# Swapping side chains on a nanobody against an ABM domain-containing protein

The target is an ABM domain-containing protein from Rhodobacterales.

Target sequence: MTKPVTVAEIVTFRLADGADETAFISAAAAVEDKLQSSGQMLARTLSRTEDGLWTDHVIWRSQEAASAAAQEVMQSPVCAPFLALIDNDSVAMSHGAIARRMD

Starting nanobody, numbered sequentially: QVQLAESGGGLVQPGGSLRLSCSASGGIFKIYEMGWYRQAPGKQRELVASIDIIDGSSTNYADSVKGRFTISRDNVEKRVYLEMNNLKPEDTAVYYCNAIRGLKLYWGQGTQVTVSS

Folding the sequences together gives this model.
Amino acid sequence: MTKPVTVAEIVTFRLADGADETAFISAAAAVEDKLQSSGQMLARTLSRTEDGLWTDHVIWRSQEAASAAAQEVMQSPVCAPFLALIDNDSVAMSHGAIARRMD
Amino acid sequence: QVQLAESGGGLVQPGGSLRLSCSASGGIFKIYEMGWYRQAPGKQRELVASIDIIDGSSTNYADSVKGRFTISRDNVEKRVYLEMNNLKPEDTAVYYCNAIRGLKLYWGQGTQVTVSS
């Protein structure tokens, strides 16, 4: 039995054509509220470059937690508005074991 | 649209083996993860095994199948396999292939695996 390793999930994307940024940020907050209650999400940073590339960087307690959260987000009606505002073809996602973190 | 097609299910005796295959078509670029879920009558669908398609060969298994089941991939043919060994009656279920592309889930129609003496 091995101790789970904390995982960084990094998702980059652009918003769908015509998406409202204020609505997107509100929808992102709703997803965060839903996921935070499990205690598995340790941190989340949502940022955007000047030219509109968004990064959603989440720290999960384990890879299992990240995978479970992804399934929940992609199937939950609460999270549908968030997903609908993202250009799915622009999405890039990765997971990495955290080697070092400073807050 | 990603389309998933499963094959390899069937009837097998306890202790036997089966190999499931799932192919992905119709927009396979940026599939990040593929895997297998199963659902027995009266139970919820549960993860069996998953494999990272792009960022390496990381795998995840349900505790109940560790050491008996192996997931593997063929990135050229865009397929994943589930080798199931030492099958038990408790493994009887419909097995579903799953894929994640972008932030969307895709499911196959399922293939029945029955383990019965």
């Amino acid at each position: 039995m091995t101790k789970p390793v904390t995982v960084a999930e990094i998702v980059t994307f652009r918003l769908a054509d015509g998406a409202d940024e204020t609505a997107f940020i509100s929808a992102a907050a709703a997803v965060e509220d839903k996921l935070q209650s499990s205690g598995q999400m340790l941190a989340r940073t949502l940022s955007r470059t000047e030219d509109g590339l968004w990064t959603d960087h989440v720290i999960w307690r384990s890879q299992e937690a990240a995978s479970a959260a992804a399934q929940e987000v992609m199937q939950s009606p609460v999270c549908a508005p968030f997903l609908a505002l993202i250009d799915n073809d622009s999405v890039a996602m990765s997971h990495g074991a955290i080697a070092r973190r400073m807050d | 649209q990603v389309q998933l097609a499963e094959s390899g299910g069937g009837l097998v005796q306890p202790g036997g083996s089966l190999r499931l295959s799932c192919s992905a078509s119709g927009g396979i670029f940026k599939i990040y993860e593929m895997g297998w879920y199963r659902q027995a009558p009266g139970k919820q669908r549960e993860l069996v095994a998953s494999i990272d398609i792009i960022d390496g060969s990381s795998t995840n298994y349900a505790d109940s199948v560790k050491g008996r089941f192996t997931i593997s991939r063929d990135n050229v043919e865009k397929r994943v396999y589930l080798e199931m060994n030492n099958l038990k009656p408790e493994d009887t279920a419909v097995y579903y292939c799953n894929a994640i592309r972008g932030l969307k889930l895709y499911w196959g129609q399922g293939t029945q695996v029955t383990v019965s003496s």

Every structure and binding outcome here is a computer prediction, and none has been measured.

## Round 1: G102K

The binder bearing G102K is predicted to underperform the starting design. Gly102, in CDR3, only grazes the target's Met74, Asn88, Val91 and Met93. With a long, charged lysine there, no reliable bound arrangement emerges, so there are no new contacts to explain the loss. The starting design remains the incumbent.

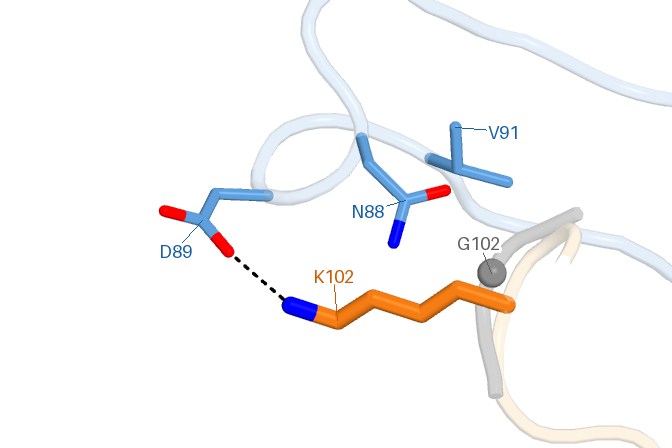
G102K near the target's Asn88, Asp89 and Val91, with the old side chain gray, the new one orange and target residues blue. Only one of the repeated predictions is pictured each time, with dashes for its possible hydrogen bonds; some don't hold up in repeat predictions, and the text doesn't count them.

## Round 2: E33L

Once E33L is made, the modelled interaction with the target is strengthened. Glu33, in CDR1, has no steady contact, whereas leucine packs against Ser67 and Gln71 on a target helix. A nonpolar side chain probably settles against these uncharged residues more easily than a carboxylate, which is costly to pull out of water.

Elsewhere, the binder's Tyr37 gains packing on target Gln71 and a hydrogen bond to Gln75, and its Ser58 meets target Gln63. The binder's Tyr32 loses a hydrogen bond to the target's Val91 backbone, and its Arg101 loses a salt bridge to Asp89. E33L is carried forward.

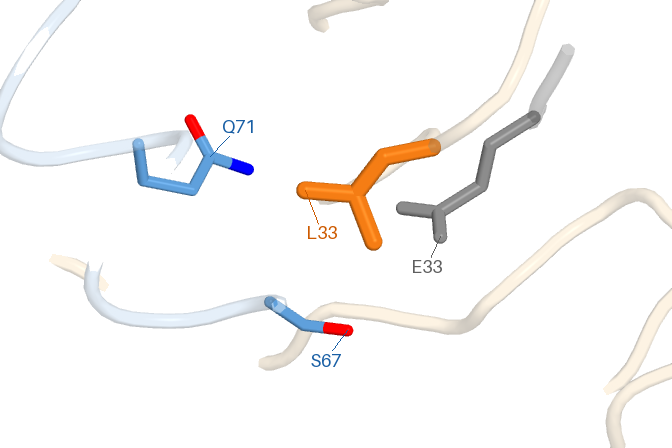
E33L beside the target's Ser67 and Gln71.

## Round 3: K30V

Bearing the K30V swap, the binder is expected to bind less strongly than the incumbent. Lys30, in CDR1, packs on the target's Val91 and hydrogen-bonds to its backbone. Valine keeps no steady contact, presumably because it is too short and has no side-chain donor.

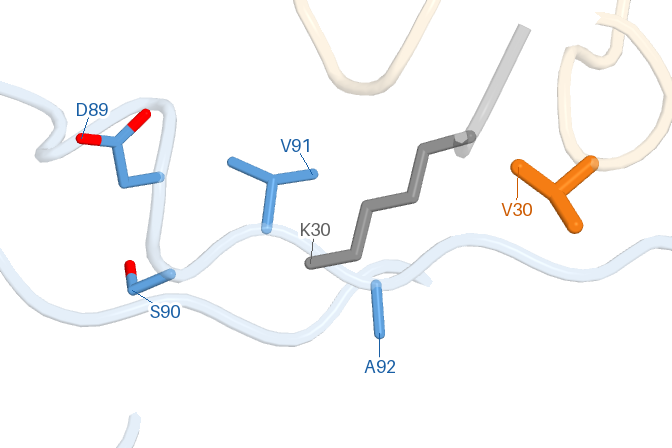
K30V beside target residues Asp89 through Ala92.

## Round 4: L103Q

The predicted grip of the L103Q variant loosens sharply. Leu103, in CDR3, nestles among the target's Met74, Leu83, Ile86 and Val91, and makes a backbone hydrogen bond to Asn88. With glutamine, the binder finds no convincing placement. The likely trouble is a polar amide on a greasy patch that offers it few hydrogen-bond partners.

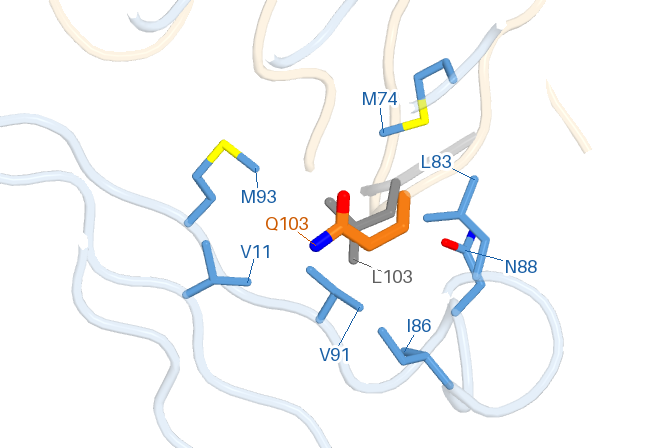
L103Q among target residues including Met74, Leu83, Ile86 and Val91.

## Round 5: S58L

After S58L, the binder is predicted to bind more loosely. Ser58, in CDR2, packs on the target's Gln63, and so does leucine. The binder's Tyr32 picks up target Ala92 and its Arg101 regains the salt bridge to Asp89, so the contacts don't explain the decline. A bulky hydrophobe may simply suit this polar stretch of helix poorly.

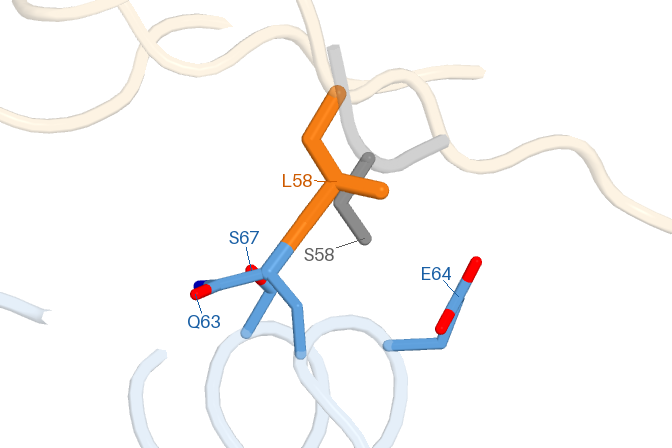
S58L beside the target's Gln63, Glu64 and Ser67.

## Round 6: L103Y

L103Y leaves the binder's computed hold looser than the incumbent's. Tyrosine keeps all of leucine's contacts and also reaches the target's Val11, Phe13, Phe82 and Met93. However, the binder's Lys30 loses its hydrogen bond to the target's Val91 backbone, and its Arg101 loses a backbone hydrogen bond to Asn88.

The ring seems to suit this hydrophobic patch better than glutamine does, but its bulk may nudge the neighboring loops. Touching more of the target does not guarantee a better fit.

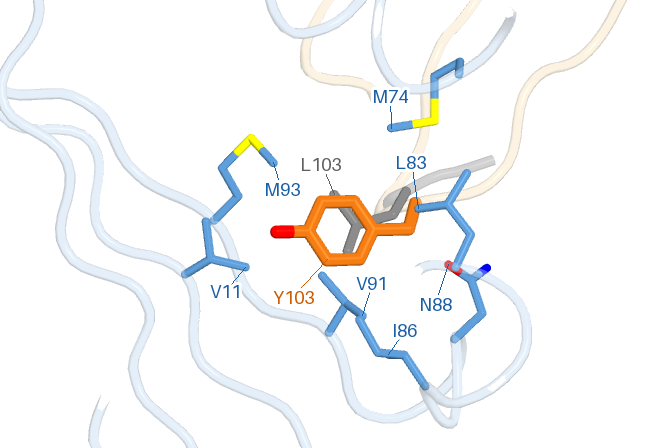
L103Y among target residues including Val11, Met74, Leu83, Ile86, Val91 and Met93.

## Round 7: S58N

The binder bearing S58N falls short of the incumbent in the prediction. Serine packs on the target's Gln63, while asparagine only brushes it. The salt bridge from binder Arg101 to target Asp89 returns, again without a net benefit. Since both a polar and a nonpolar replacement lose, serine's small size may be what matters.

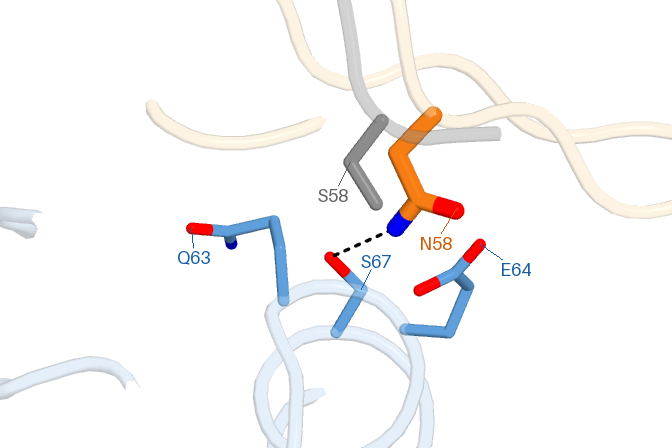
S58N beside the target's Gln63, Glu64 and Ser67.

## Round 8: Y32R

Once Y32R is made, the modelled interaction is undermined. Tyr32, in CDR1, packs on Met93 in a target strand and hydrogen-bonds to its backbone. Arginine keeps only the packing.

The binder's Arg101 regains its salt bridge, but its Leu33 and Tyr37 stop packing on target Gln71, and its Ser58 leaves Gln63. The rigid ring may help seat the binder against both strand and helix in a way a flexible arginine cannot.

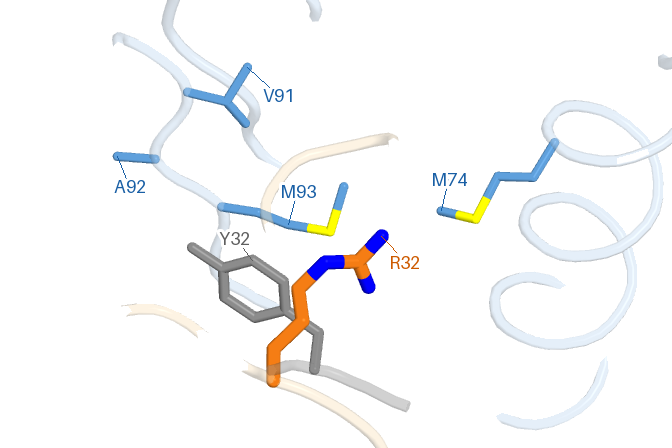
Y32R near the target's Met74, Val91, Ala92 and Met93.

## Round 9: L33P

Bearing L33P, the binder is expected to bind far less strongly. Leucine rests on the target's Ser67 and Gln71, whereas the proline variant has no dependable docked position. Proline has less reach, lacks a backbone NH and restricts the chain, so it may distort the end of CDR1.

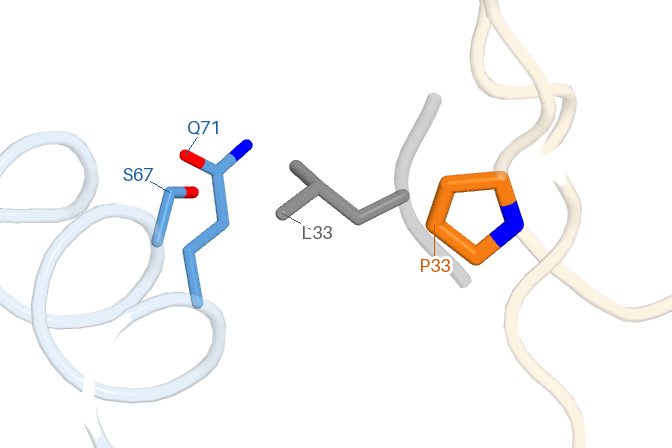
L33P beside the target's Ser67 and Gln71.

## Round 10: I100W

The computed grip of the I100W variant slackens greatly. Ile100, in CDR3, lies against Ala70, Gln71 and Met74 of the target helix. Tryptophan is also hydrophobic, yet it yields no credible complex. Its broad double ring is probably too large for the space isoleucine fills.

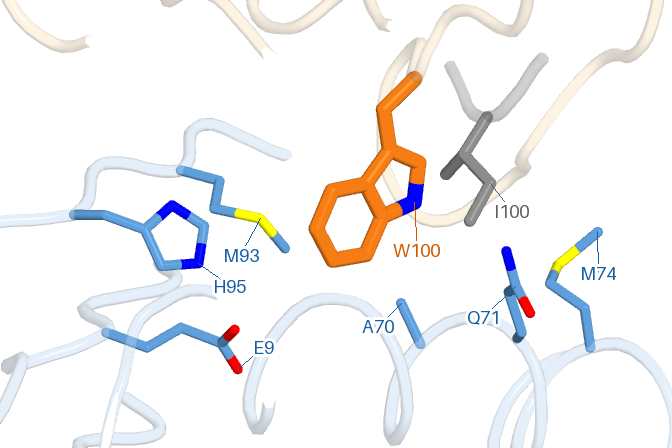
I100W among target residues including Ala70, Gln71, Met74, Met93 and His95.

## Round 11: S58R

After S58R, the binder is predicted to bind much more loosely. Serine's contact with target Gln63 gives way to a complex that cannot be modelled with confidence. The target's nearby Glu64 might look like a partner for arginine, but the result fits the idea that this spot has little room.

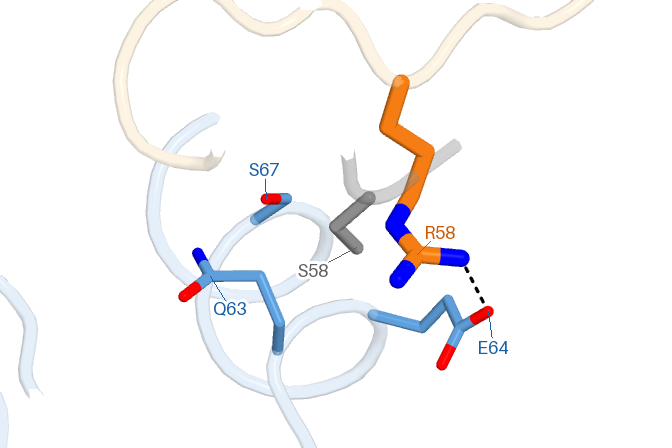
S58R beside the target's Gln63, Glu64 and Ser67.

## Round 12: L33H

L33H leaves the predicted hold far looser than the incumbent's. Leucine's packing on the target's Ser67 and Gln71 is replaced by no clear binding arrangement at all. Histidine's flat, polar ring is apparently a poor stand-in. Together with glutamate and proline, it suggests that this position prefers an aliphatic side chain on an unconstrained backbone.

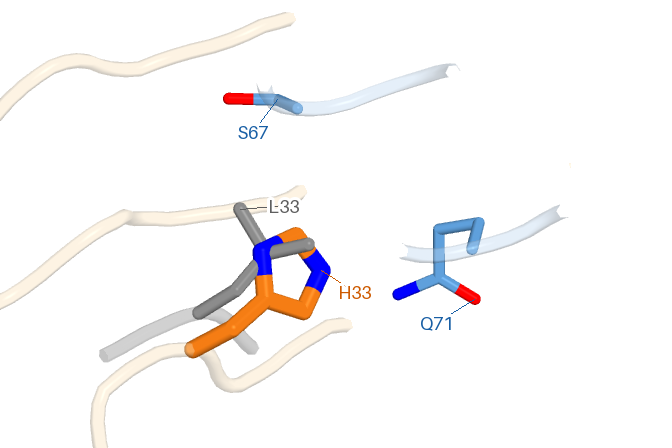
L33H beside the target's Ser67 and Gln71.

## Round 13: G102K

The binder bearing G102K, this time alongside Leu33, is predicted to outperform the incumbent. Glycine only skims the target's Asn88, Val91 and Met93. Lysine packs on Asn88 and Val91 and hydrogen-bonds to the backbone of Asp89, a good use of a long hydrocarbon stem with a donor at its tip.

The binder gives up Lys30's hydrogen bond to target Val91, Arg101's backbone bond to Asn88 and Leu33's packing on Gln71. The same swap loses in round 1, and the only sequence difference is E33L. Leu33 may seat the binder so that the lysine can be accommodated, though the contacts don't show how. G102K joins the incumbent.

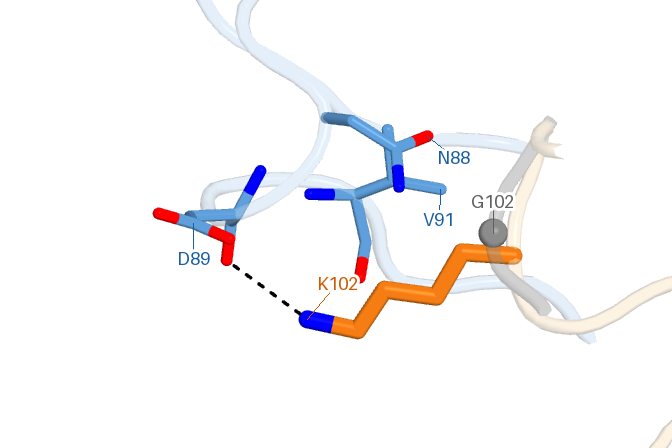
G102K beside the target's Asn88, Asp89 and Val91.

## Round 14: D52N

Once D52N is made, the modelled interaction is greatly strengthened. Asp52, in CDR2, hardly reaches the target's Gln63, while asparagine packs against it. The two side chains are nearly the same size, so the gain plausibly comes from shedding a negative charge. A neutral amide is cheaper to bury and avoids repulsion from the target's neighboring Glu64. D52N is carried forward.

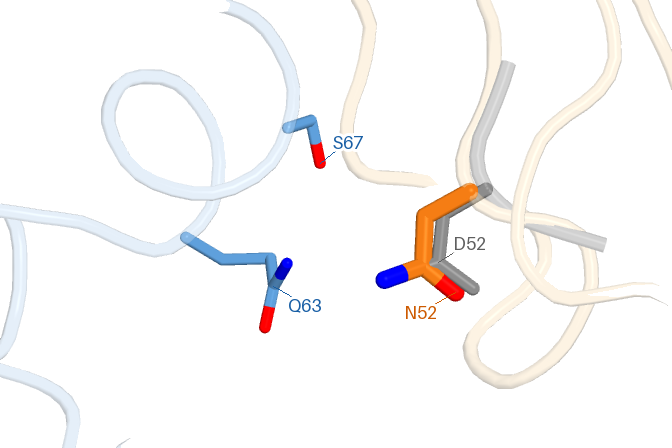
D52N beside the target's Gln63 and Ser67.

## Round 15: S58D

Bearing S58D, the binder is expected to bind much less strongly. Ser58 now packs on the target's Gln63 and Glu64. Aspartate keeps Gln63 and adds a hydrogen bond to Ser67, but loses Glu64. The binder's Asn60 also loses its hydrogen bond to the Glu64 backbone, and its Lys104 stops packing on target Asn88.

Repulsion from Glu64 probably compounds the cost of outgrowing serine, and the new hydrogen bond does not make up for it.

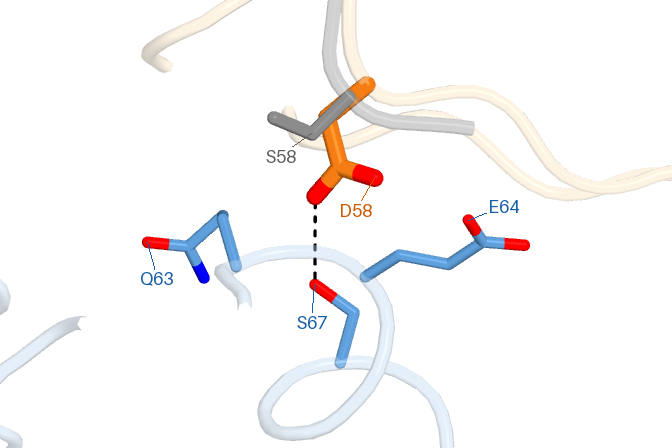
S58D beside the target's Gln63, Glu64 and Ser67.

## Round 16: N98R

The predicted grip of the N98R variant loosens substantially. Asn98, at the base of CDR3, hydrogen-bonds to the target's Gln71. Arginine does too and adds packing, while the binder's Leu33 and Ser50 also gain contacts with Gln71.

But the binder's framework Tyr37 loses both its hydrogen bond and its packing there, and its Asn60 stops packing on target Glu64. The longer side chain appears to crowd out a valuable tyrosine contact.

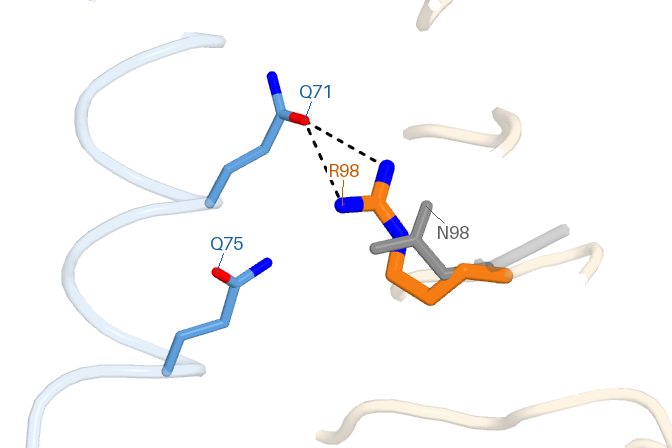
N98R beside the target's Gln71 and Gln75.

## The final design: E33L, D52N and G102K

The best design carries these three swaps. It is predicted to bind far better than the starting nanobody, and its interface is modelled with confidence.

Final sequence: QVQLAESGGGLVQPGGSLRLSCSASGGIFKIYLMGWYRQAPGKQRELVASINIIDGSSTNYADSVKGRFTISRDNVEKRVYLEMNNLKPEDTAVYYCNAIRKLKLYWGQGTQVTVSS

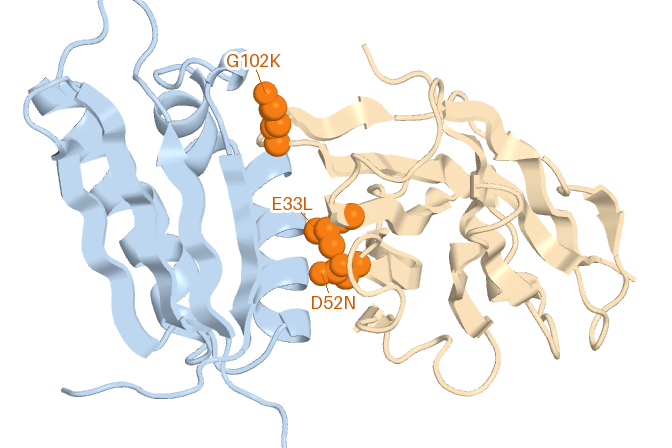
The final complex, with the target pale blue, the binder pale orange and the side chains that differ from the start as orange spheres.

## What this target wants

The predictions favor mid-sized aliphatic side chains at the heart of the interface. The binder's Leu103 sits among the target's Met74, Leu83, Ile86 and Val91, its Ile100 lies on Ala70, Gln71 and Met74, and its Leu33 covers Ser67. Larger rings, polar replacements and proline fare worse wherever they are tried at these positions.

Along the target's polar helix surface, compact neutral residues are favored: Asn52 and Ser58 by Gln63 and Glu64, and Asn98 by Gln71. Avoid negative charge at binder positions 33, 52 and 58, and extra length at 58 and 98. Leave room for the binder's framework Tyr37, which hydrogen-bonds to target Gln71 and Gln75, and Asn60, which bonds to the Glu64 backbone. Its Leu105 and Trp107 also pack on Gln75, though none of these four is tested by a swap.

Beyond that helix, the predictions favor keeping the binder's Tyr32, which ends up packing on target Met93 and His95 and hydrogen-bonding to Gln63 and His95. They also favor Lys102 reaching for the target's Asp89 backbone, though only with Leu33 in place. Lys30 beats valine when tested but has no steady contact in the final design. Extra contacts alone are a poor guide here, since several losing swaps add them while disturbing others.